# Varying a minibinder against a bacterial PPC domain protein

How does a small helical protein grip a surface crowded with carboxylates? This site on a bacterial PPC domain-containing protein mixes acidic side chains with aromatic rings and a glycine-rich loop. A binder must cover it while compensating the polar groups that lose their water.

The target sequence: MKEYSDGKVYLLRFDRGEEVITGLLNWARERRLEGAFLSGLGAIENPHLGYFDAKKRSYIDKEFEGEFEIASLTGNLAWDDAGGGEGDVEPKGETEPQPIAHIHVVISGPNFLAFGGHLYSAVVSGTVEIAVIPFGSKLERKYKEELNLKLLD

The starting 87-residue minibinder: QPPLSLKDVYRARRLFFRLRWARRRLAEGDESAAARVEALAAELRETFGRIGGFSPEDVERYEGLEAQDFSYNFNRRTARLRAERAR

Predicted complex (target, then binder):
């Protein structure tokens, strides 16, 4: 990963073989970034997207096999309050608050058909470029039992 | 202990989601997915072993998580491990 900055905004260039979510969260933690807006584009392989089923309070998820263009990447970074939910397996009190990403993409393949959803994982196949615009204050996500999700609060 | 391998953290996240998809394909009647499920589960467990700091019980719990819960818990665990190994 390579970083560009004017002191206010960051541009991150991800290298081929990096995983976008893990790389972004690692970078955000090193910067102690507690809130930001995200916009990006690039080329990825085998992205894993999700669709939230509110009745099941869980995601339907799918692997898209092959290489895809990211026509749109939008999202935010926030701070995970480390609060518990139904699926928590980490001991409370031993966890540290961490950056959490909420990212949606639109992807297209060689036939130019577009698919969209929540981004769970994607490996960079060419390059991925993400603008990170820090929010002027801390953004927090807290567990909301109604949806079994961590929402901005 | 060695620094946390970011490449192995990448690989574990990728393998978890690939395994979820292969299990869904198998449950929907794609019998060819059975070998992929076995191979992906073995690779994921091996990758957790390379990262370290996951008991066999931890690995079993993580494999069974919903997508959002994996993201929340795996990020917390790997961040804690990184902090501990940096001291």
């Amino acid at each position: 990963m390579k970083e560009y900055s004017d002191g206010k905004v960051y541009l991150l260039r991800f290298d081929r073989g990096e995983e976008v979510i893990t790389g972004l969260l690692n970078w955000a933690r090193e910067r102690r970034l507690e809130g930001a807006f995200l916009s990006g584009l690039g080329a990825i392989e085998n992205p894993h997207l999700g669709y939230f089923d509110a009745k099941k309070r869980s995601y339907i998820d799918k692997e898209f096999e092959g290489e895809f263009e990211i026509a749109s990447l939008t999202g935010n970074l926030a701070w995970d309050d480390a609060g518990g939910g139904e699926g928590d397996v980490e001991p409370k009190g031993e966890t540290e608050p961490q950056p959490i990403a909420h990212i949606h993409v639109v992807i297209s393949g060689p036939n130019f058909l577009a698919f969209g959803g929540h981004l769970y994982s994607a490996v960079v196949s060419g390059t991925v470029e993400i603008a990170v615009i820090p929010f002027g204050s801390k953004l927090e996500r807290k567990y909301k039992e109604e949806l079994n999700l961590k929402l901005l609060d | 202990q060695p620094p946390l391998s970011l490449k192995d953290v990448y690989r574990a996240r990728r393998l978890f989601f690939r395994l979820r998809w292969a299990r869904r394909r198998l449950a929907e009647g794609d019998e060819s997915a059975a070998a992929r499920v076995e191979a992906l589960a073995a690779e994921l467990r091996e990758t957790f072993g390379r990262i370290g700091g996951f008991s066999p019980e931890d690995v079993e719990r993580y494999e069974g998580l919903e997508a959002q819960d994996f993201s929340y818990n795996f990020n917390r665990r790997t961040a804690r491990l990184r902090a501990e190994r940096a001291r």

All structures here, and all judgments of whether binding rises, falls or holds, are computed rather than measured. Each step makes replacements in the working design, the best binder so far, and is compared with it.

## Asp69Leu

Q: What happens when leucine replaces an aspartate in helix 4?

A: Asp69Leu ranks far lower. Asp69 rests against the target's Gly87, but the variant cannot be placed reliably, so contacts cannot explain the drop.

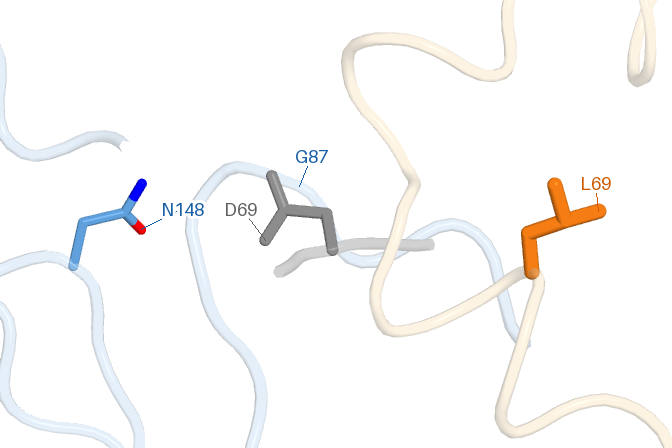
Asp69Leu laid onto the earlier pose near target Gly87 and Asn148, with the old side chain gray, the new one orange and target residues blue. These views use one predicted model apiece and draw its polar contacts as dashes; the text goes by what most predictions agree on, which may be fewer bonds.

## Asn73Tyr

Q: How does a ring fare at position 73?

A: Asn73Tyr is predicted to boost binding and is kept. Asparagine hydrogen-bonds to the backbone of target Gly87, Val89 and Glu90. Tyrosine instead bonds to the target's Gly85 backbone and lies against Gly84, Gly87, Asp88 and Lys150. Glycines leave the backbone accessible, which may suit a flat ring.

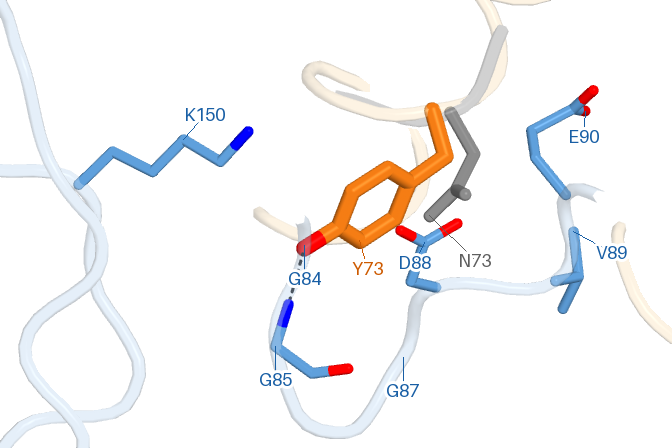
Asn73Tyr with target Gly84, Gly85, Gly87, Asp88 and Lys150.

## Ala67Tyr

Q: And a ring at position 67?

A: Ala67Tyr is expected to hurt badly. Alanine touches target Tyr120, and tyrosine adds target Tyr59 and His118, but the binder's Leu6 and Val9 lose contacts. The bulk may disturb how helix 1 sits.

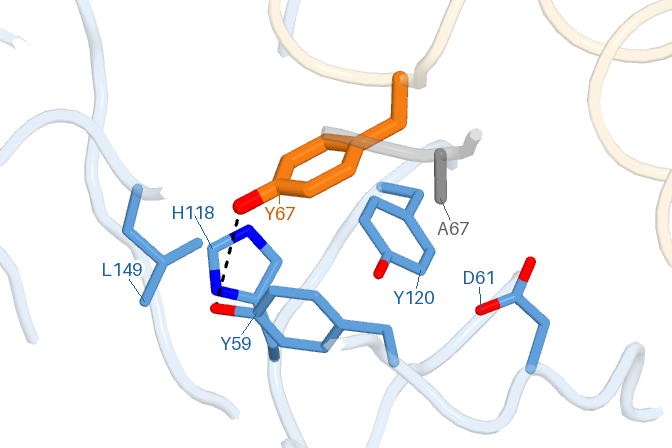
Ala67Tyr with target Tyr59, His118 and Tyr120.

## Ala67Gly and Asp69Leu

Q: What if glycine at 67 accompanies leucine at 69?

A: The pair ranks far lower. The binder shifts, with Gly67 only grazing target Tyr120 and Leu69 meeting target Tyr143 instead of Gly87. Asp69Leu ranks poorly alone, so glycine's share is unknown.

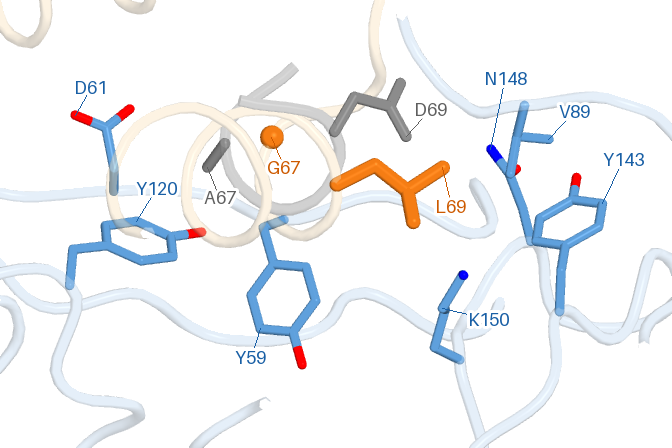
Ala67Gly and Asp69Leu with target Tyr120 and Tyr143.

## Arg13Tyr and Gln68His

Q: What do two new rings on separate helices do?

A: Together they rank higher, and both join the working design. Tyr13 gives up arginine's salt bridge to target Glu19 but lies against it, retaining a hydrogen bond to the target's Tyr120 backbone. His68 loses glutamine's bond to the target's Arg57 backbone and settles among Tyr59, His118 and Tyr120, hydrogen-bonding to the last. A polar ring plausibly suits these aromatic neighbors, though neither replacement can claim the gain alone.

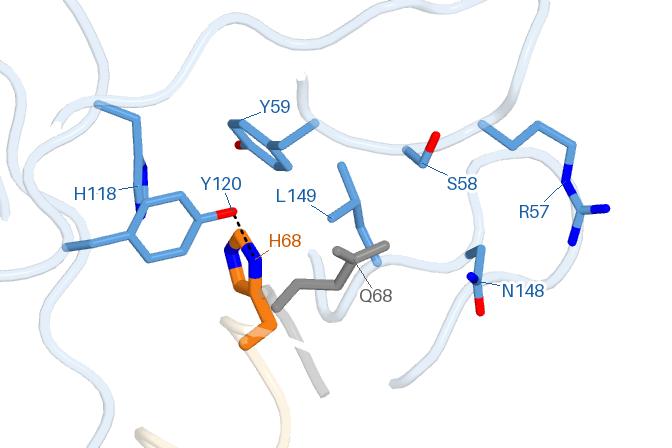
Gln68His with target Arg57, Tyr59, His118 and Tyr120.

## His68Ile

Q: How does a branched hydrocarbon do at position 68?

A: His68Ile is predicted to diminish binding sharply. Isoleucine cannot reproduce histidine's side-chain hydrogen bond to target Tyr120, but without a trustworthy pose that explanation is tentative.

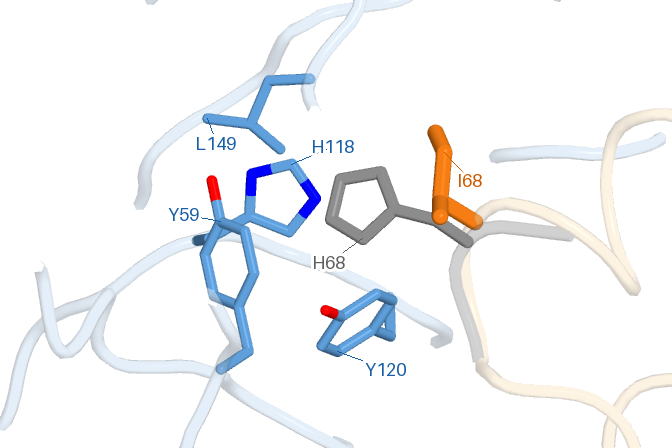
His68Ile laid onto the earlier pose, with target Tyr59, His118 and Tyr120.

## His68Asp

Q: What about an acid there?

A: His68Asp ranks about level, so histidine stays. Aspartate loses target Tyr59 and His118 but still hydrogen-bonds to Tyr120, suggesting that polarity matters more here than a ring.

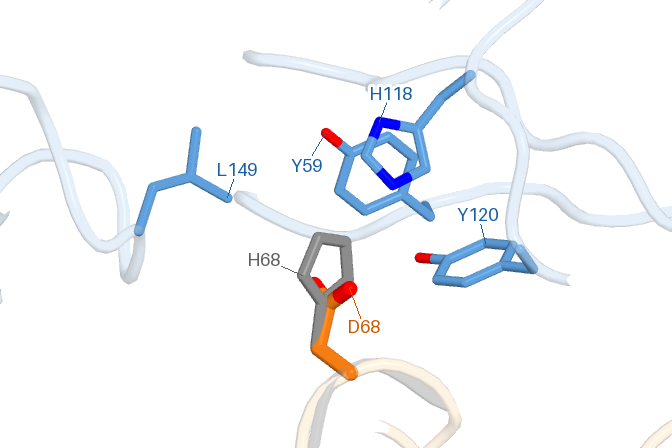
His68Asp with target Tyr59, His118 and Tyr120.

## Arg24His and Tyr72Arg

Q: What follows from removing one arginine and adding another?

A: The pair is expected to hurt greatly. His24 loses arginine's salt bridge and hydrogen bond to target Asp61. Arg72 forms a salt bridge with target Asp80, but abandons tyrosine's contacts with target Gly83, Gly84, Gln98 and Ile100 and brings positive charge near the target's Lys150. Either replacement could be responsible on this evidence.

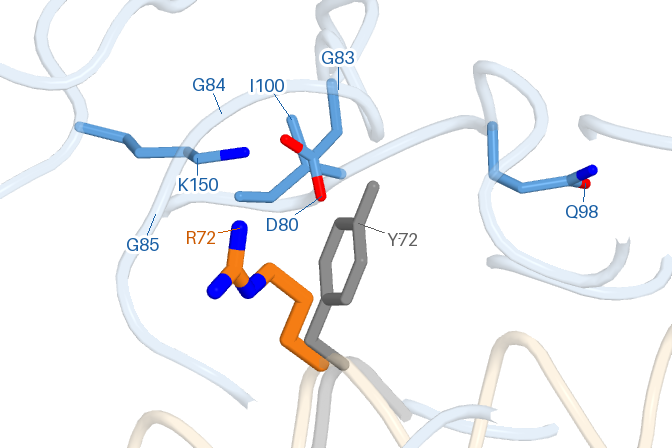
Tyr72Arg with target Asp80, Ile100 and Lys150.

## Arg76Lys and Arg80Phe

Q: How do lysine and phenylalanine compare with these helix 4 arginines?

A: They rank lower. Lys76 keeps a salt bridge to target Glu90 but loses the one to Asp88 and a bond to the Gly83 backbone. Phe80 trades a salt bridge with target Glu90 for contact with Glu94. Reduced charge pairing with this acidic loop may explain their joint cost.

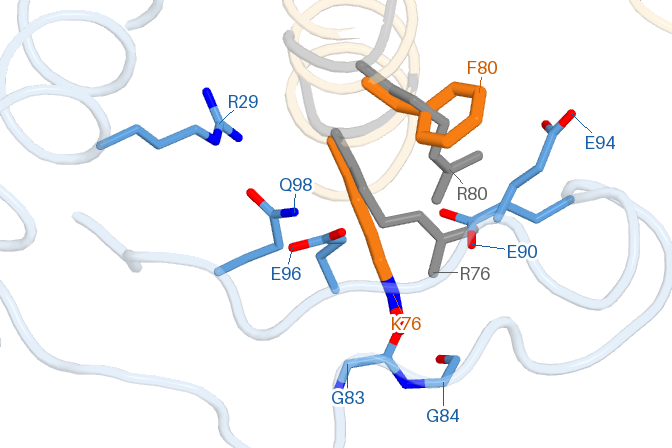
Arg76Lys and Arg80Phe with target Gly83, Glu90, Glu94 and Gln98.

## Arg24His and His68Asp

Q: What happens when Arg24His is paired with His68Asp?

A: Predicted binding is essentially unchanged, and neither is kept. Asp68 holds the bond to target Tyr120, while His24 again lets go of target Asp61. That link seems dispensable, pointing to Tyr72Arg as the likelier cause of the earlier drop.

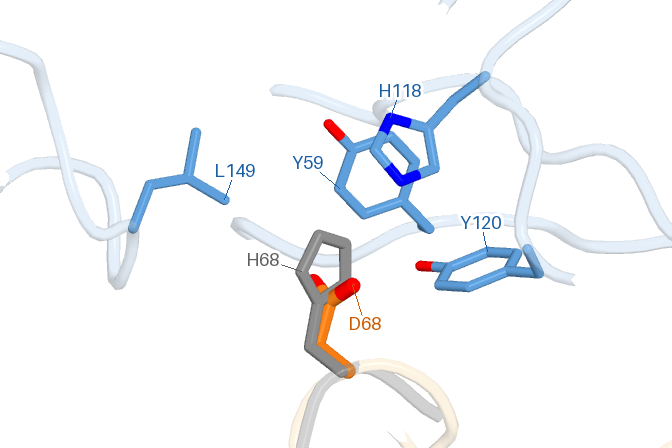
His68Asp with target Tyr59 and Tyr120.

## Tyr10Gln

Q: What does exchanging a helix 1 ring for an amide do?

A: Tyr10Gln is expected to help and enters the working design. Tyrosine lies across target Glu18, Glu19, Thr22 and Gly23, whereas glutamine touches Glu19 and hydrogen-bonds to its backbone. The binder's Leu6 also regains target Asn26. A well-placed polar bond may be worth more here than broad coverage.

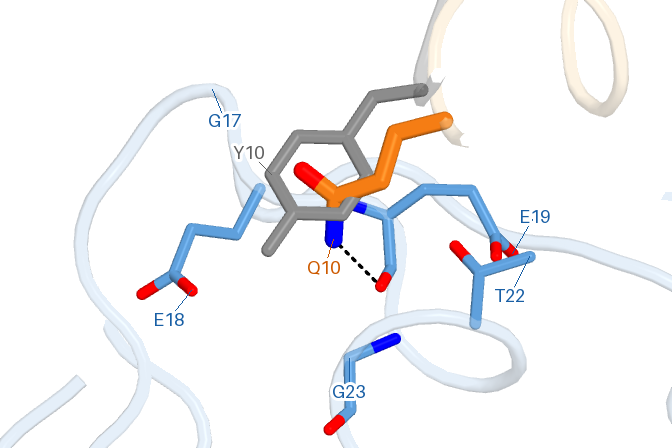
Tyr10Gln with target Glu18, Glu19, Thr22 and Gly23.

## Tyr13Trp

Q: How does a larger ring fare at position 13?

A: Tyr13Trp ranks much lower. Tryptophan retains target Tyr120 and Ser121 but loses Glu19, Ile21, Thr22 and the bond to Tyr120's backbone. The binder moves and its Gln10 leaves target Glu19, suggesting the larger ring does not fit tyrosine's niche.

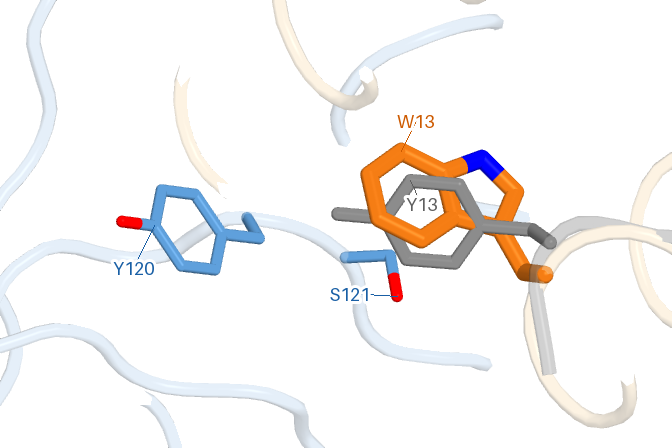
Tyr13Trp with target Tyr120 and Ser121, the old binder laid onto the new pose.

## Trp21Glu and Arg82Gln

Q: What if these replacements make the binder more negative?

A: They are predicted to diminish binding greatly. Trp21 lies along target Lys62, Glu63 and Glu65, while Glu21 finds no lasting partner. Gln82 keeps a hydrogen bond to target Asn26 but loses the Glu30 salt bridge, and the pose changes. Lost packing and poorer charge matching could both contribute.

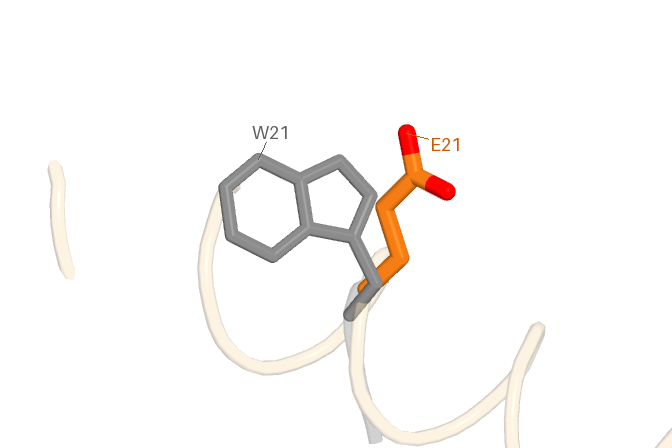
Trp21Glu, the old binder laid onto the new pose, with no target residue near enough to draw.

## Phe17Met

Q: How does a flexible chain compare with the ring at 17?

A: Phe17Met ranks lower. Both side chains touch target His48, Tyr120 and Ser121, so the contacts leave this unexplained. A rigid ring may simply fit aromatic neighbors better.

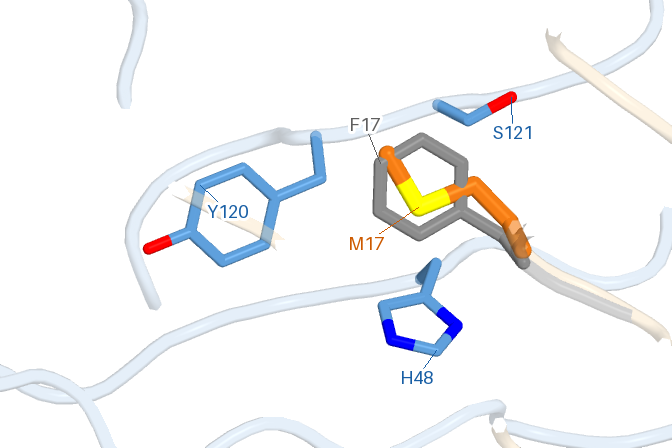
Phe17Met with target His48, Tyr120 and Ser121.

## Leu6His

Q: What does histidine do early in helix 1?

A: Leu6His ranks about the same, and leucine remains. Histidine keeps target Asn26 and adds Thr22, so an extra contact need not bring a predicted gain.

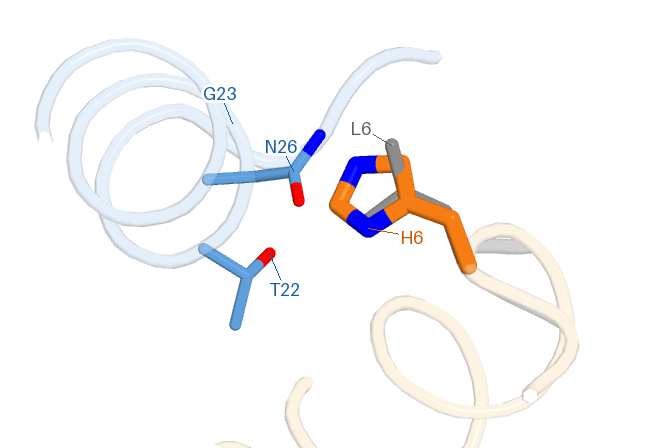
Leu6His with target Thr22, Gly23 and Asn26.

## Tyr13Phe and Arg82Ala

Q: What happens when both side chains are trimmed?

A: The pair is expected to hurt severely. In a shifted pose, Phe13 lacks tyrosine's bond to the target's Tyr120 backbone and leaves Glu19, Ile21 and Thr22. Ala82 loses arginine's bonds to target Asn26 and Glu30. The two effects cannot be separated.

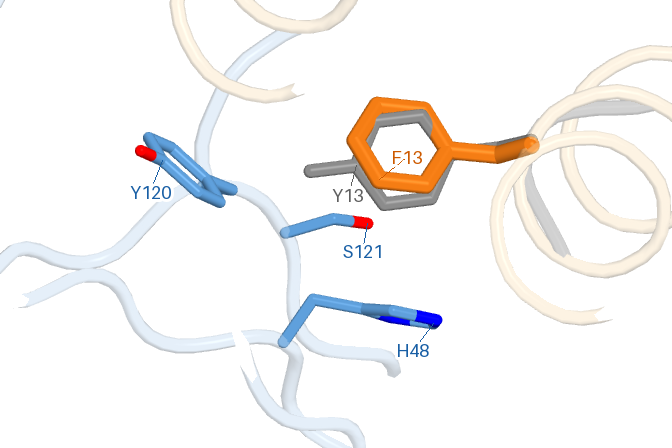
Tyr13Phe with target His48, Tyr120 and Ser121, the old binder laid onto the new pose.

## Arg61Tyr

Q: How does tyrosine compare with arginine in helix 3?

A: Arg61Tyr leaves predicted binding roughly even and is not kept. A salt bridge to target Glu90 gives way to contacts with Pro91 and Lys92, and the binder's Asp58 pairs with that lysine. Gains and losses may cancel.

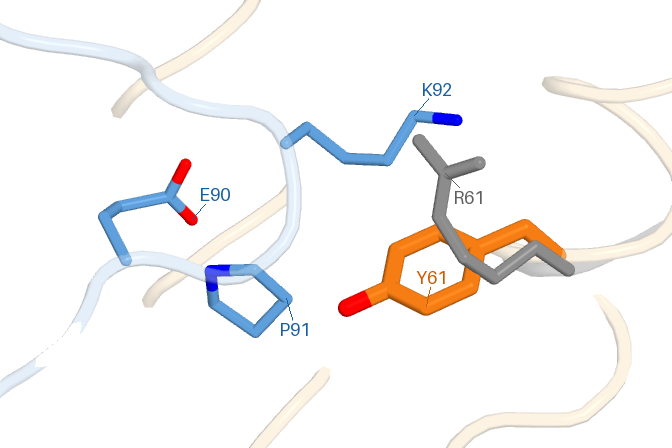
Arg61Tyr with target Glu90, Pro91 and Lys92.

## Arg80Asn

Q: What does a short amide do at position 80?

A: Arg80Asn ranks about level, so arginine stays. Contact moves from target Glu94 to Thr95, with a hydrogen bond to the Glu96 backbone. Charge appears optional here.

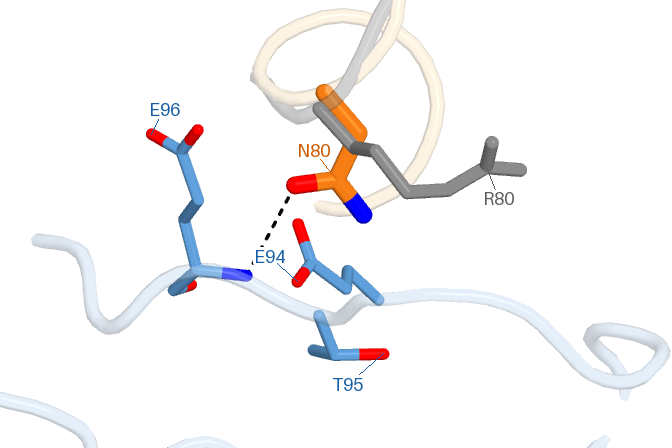
Arg80Asn with target Glu94, Thr95 and Glu96.

## Tyr10Gln, Arg13Tyr, Gln68His and Asn73Tyr together

The best design carries these four replacements. It ranks far higher than the start, and its interface is predicted with confidence.

Its sequence: QPPLSLKDVQRAYRLFFRLRWARRRLAEGDESAAARVEALAAELRETFGRIGGFSPEDVERYEGLEAHDFSYYFNRRTARLRAERAR

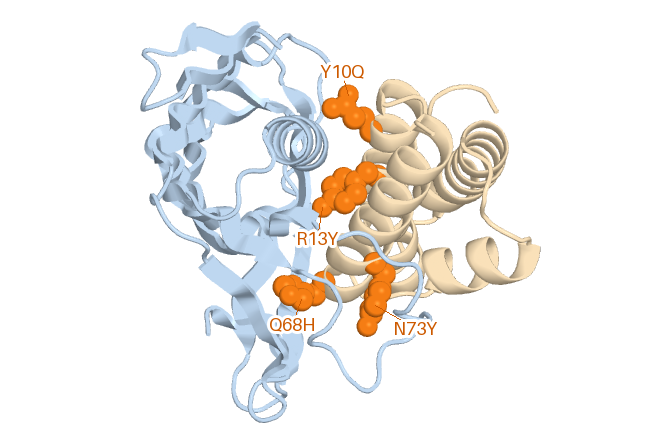
The whole complex, with the target pale blue, the binder pale orange and side chains that differ from the start as orange spheres.

## What this target wants

On binder helix 1, the predictions favor glutamine at 10 and tyrosine at 13, both hydrogen-bonding to target backbone, and phenylalanine at 17 beside target His48 and Tyr120.

On helix 4, they favor a small alanine at 67, a polar residue at 68 that bonds to target Tyr120, and tyrosine at 73 against the acidic loop. The binder's Trp21, Tyr72, Arg76 and Arg82 also look worth keeping, though that evidence comes from paired replacements. Positions 6, 24, 61 and 80 each tolerate an alternative.

The predictions argue against bulk at 67, tryptophan at 13, methionine at 17, branched hydrocarbons at 68 or 69, and probably positive charge at 72, close to the target's Lys150.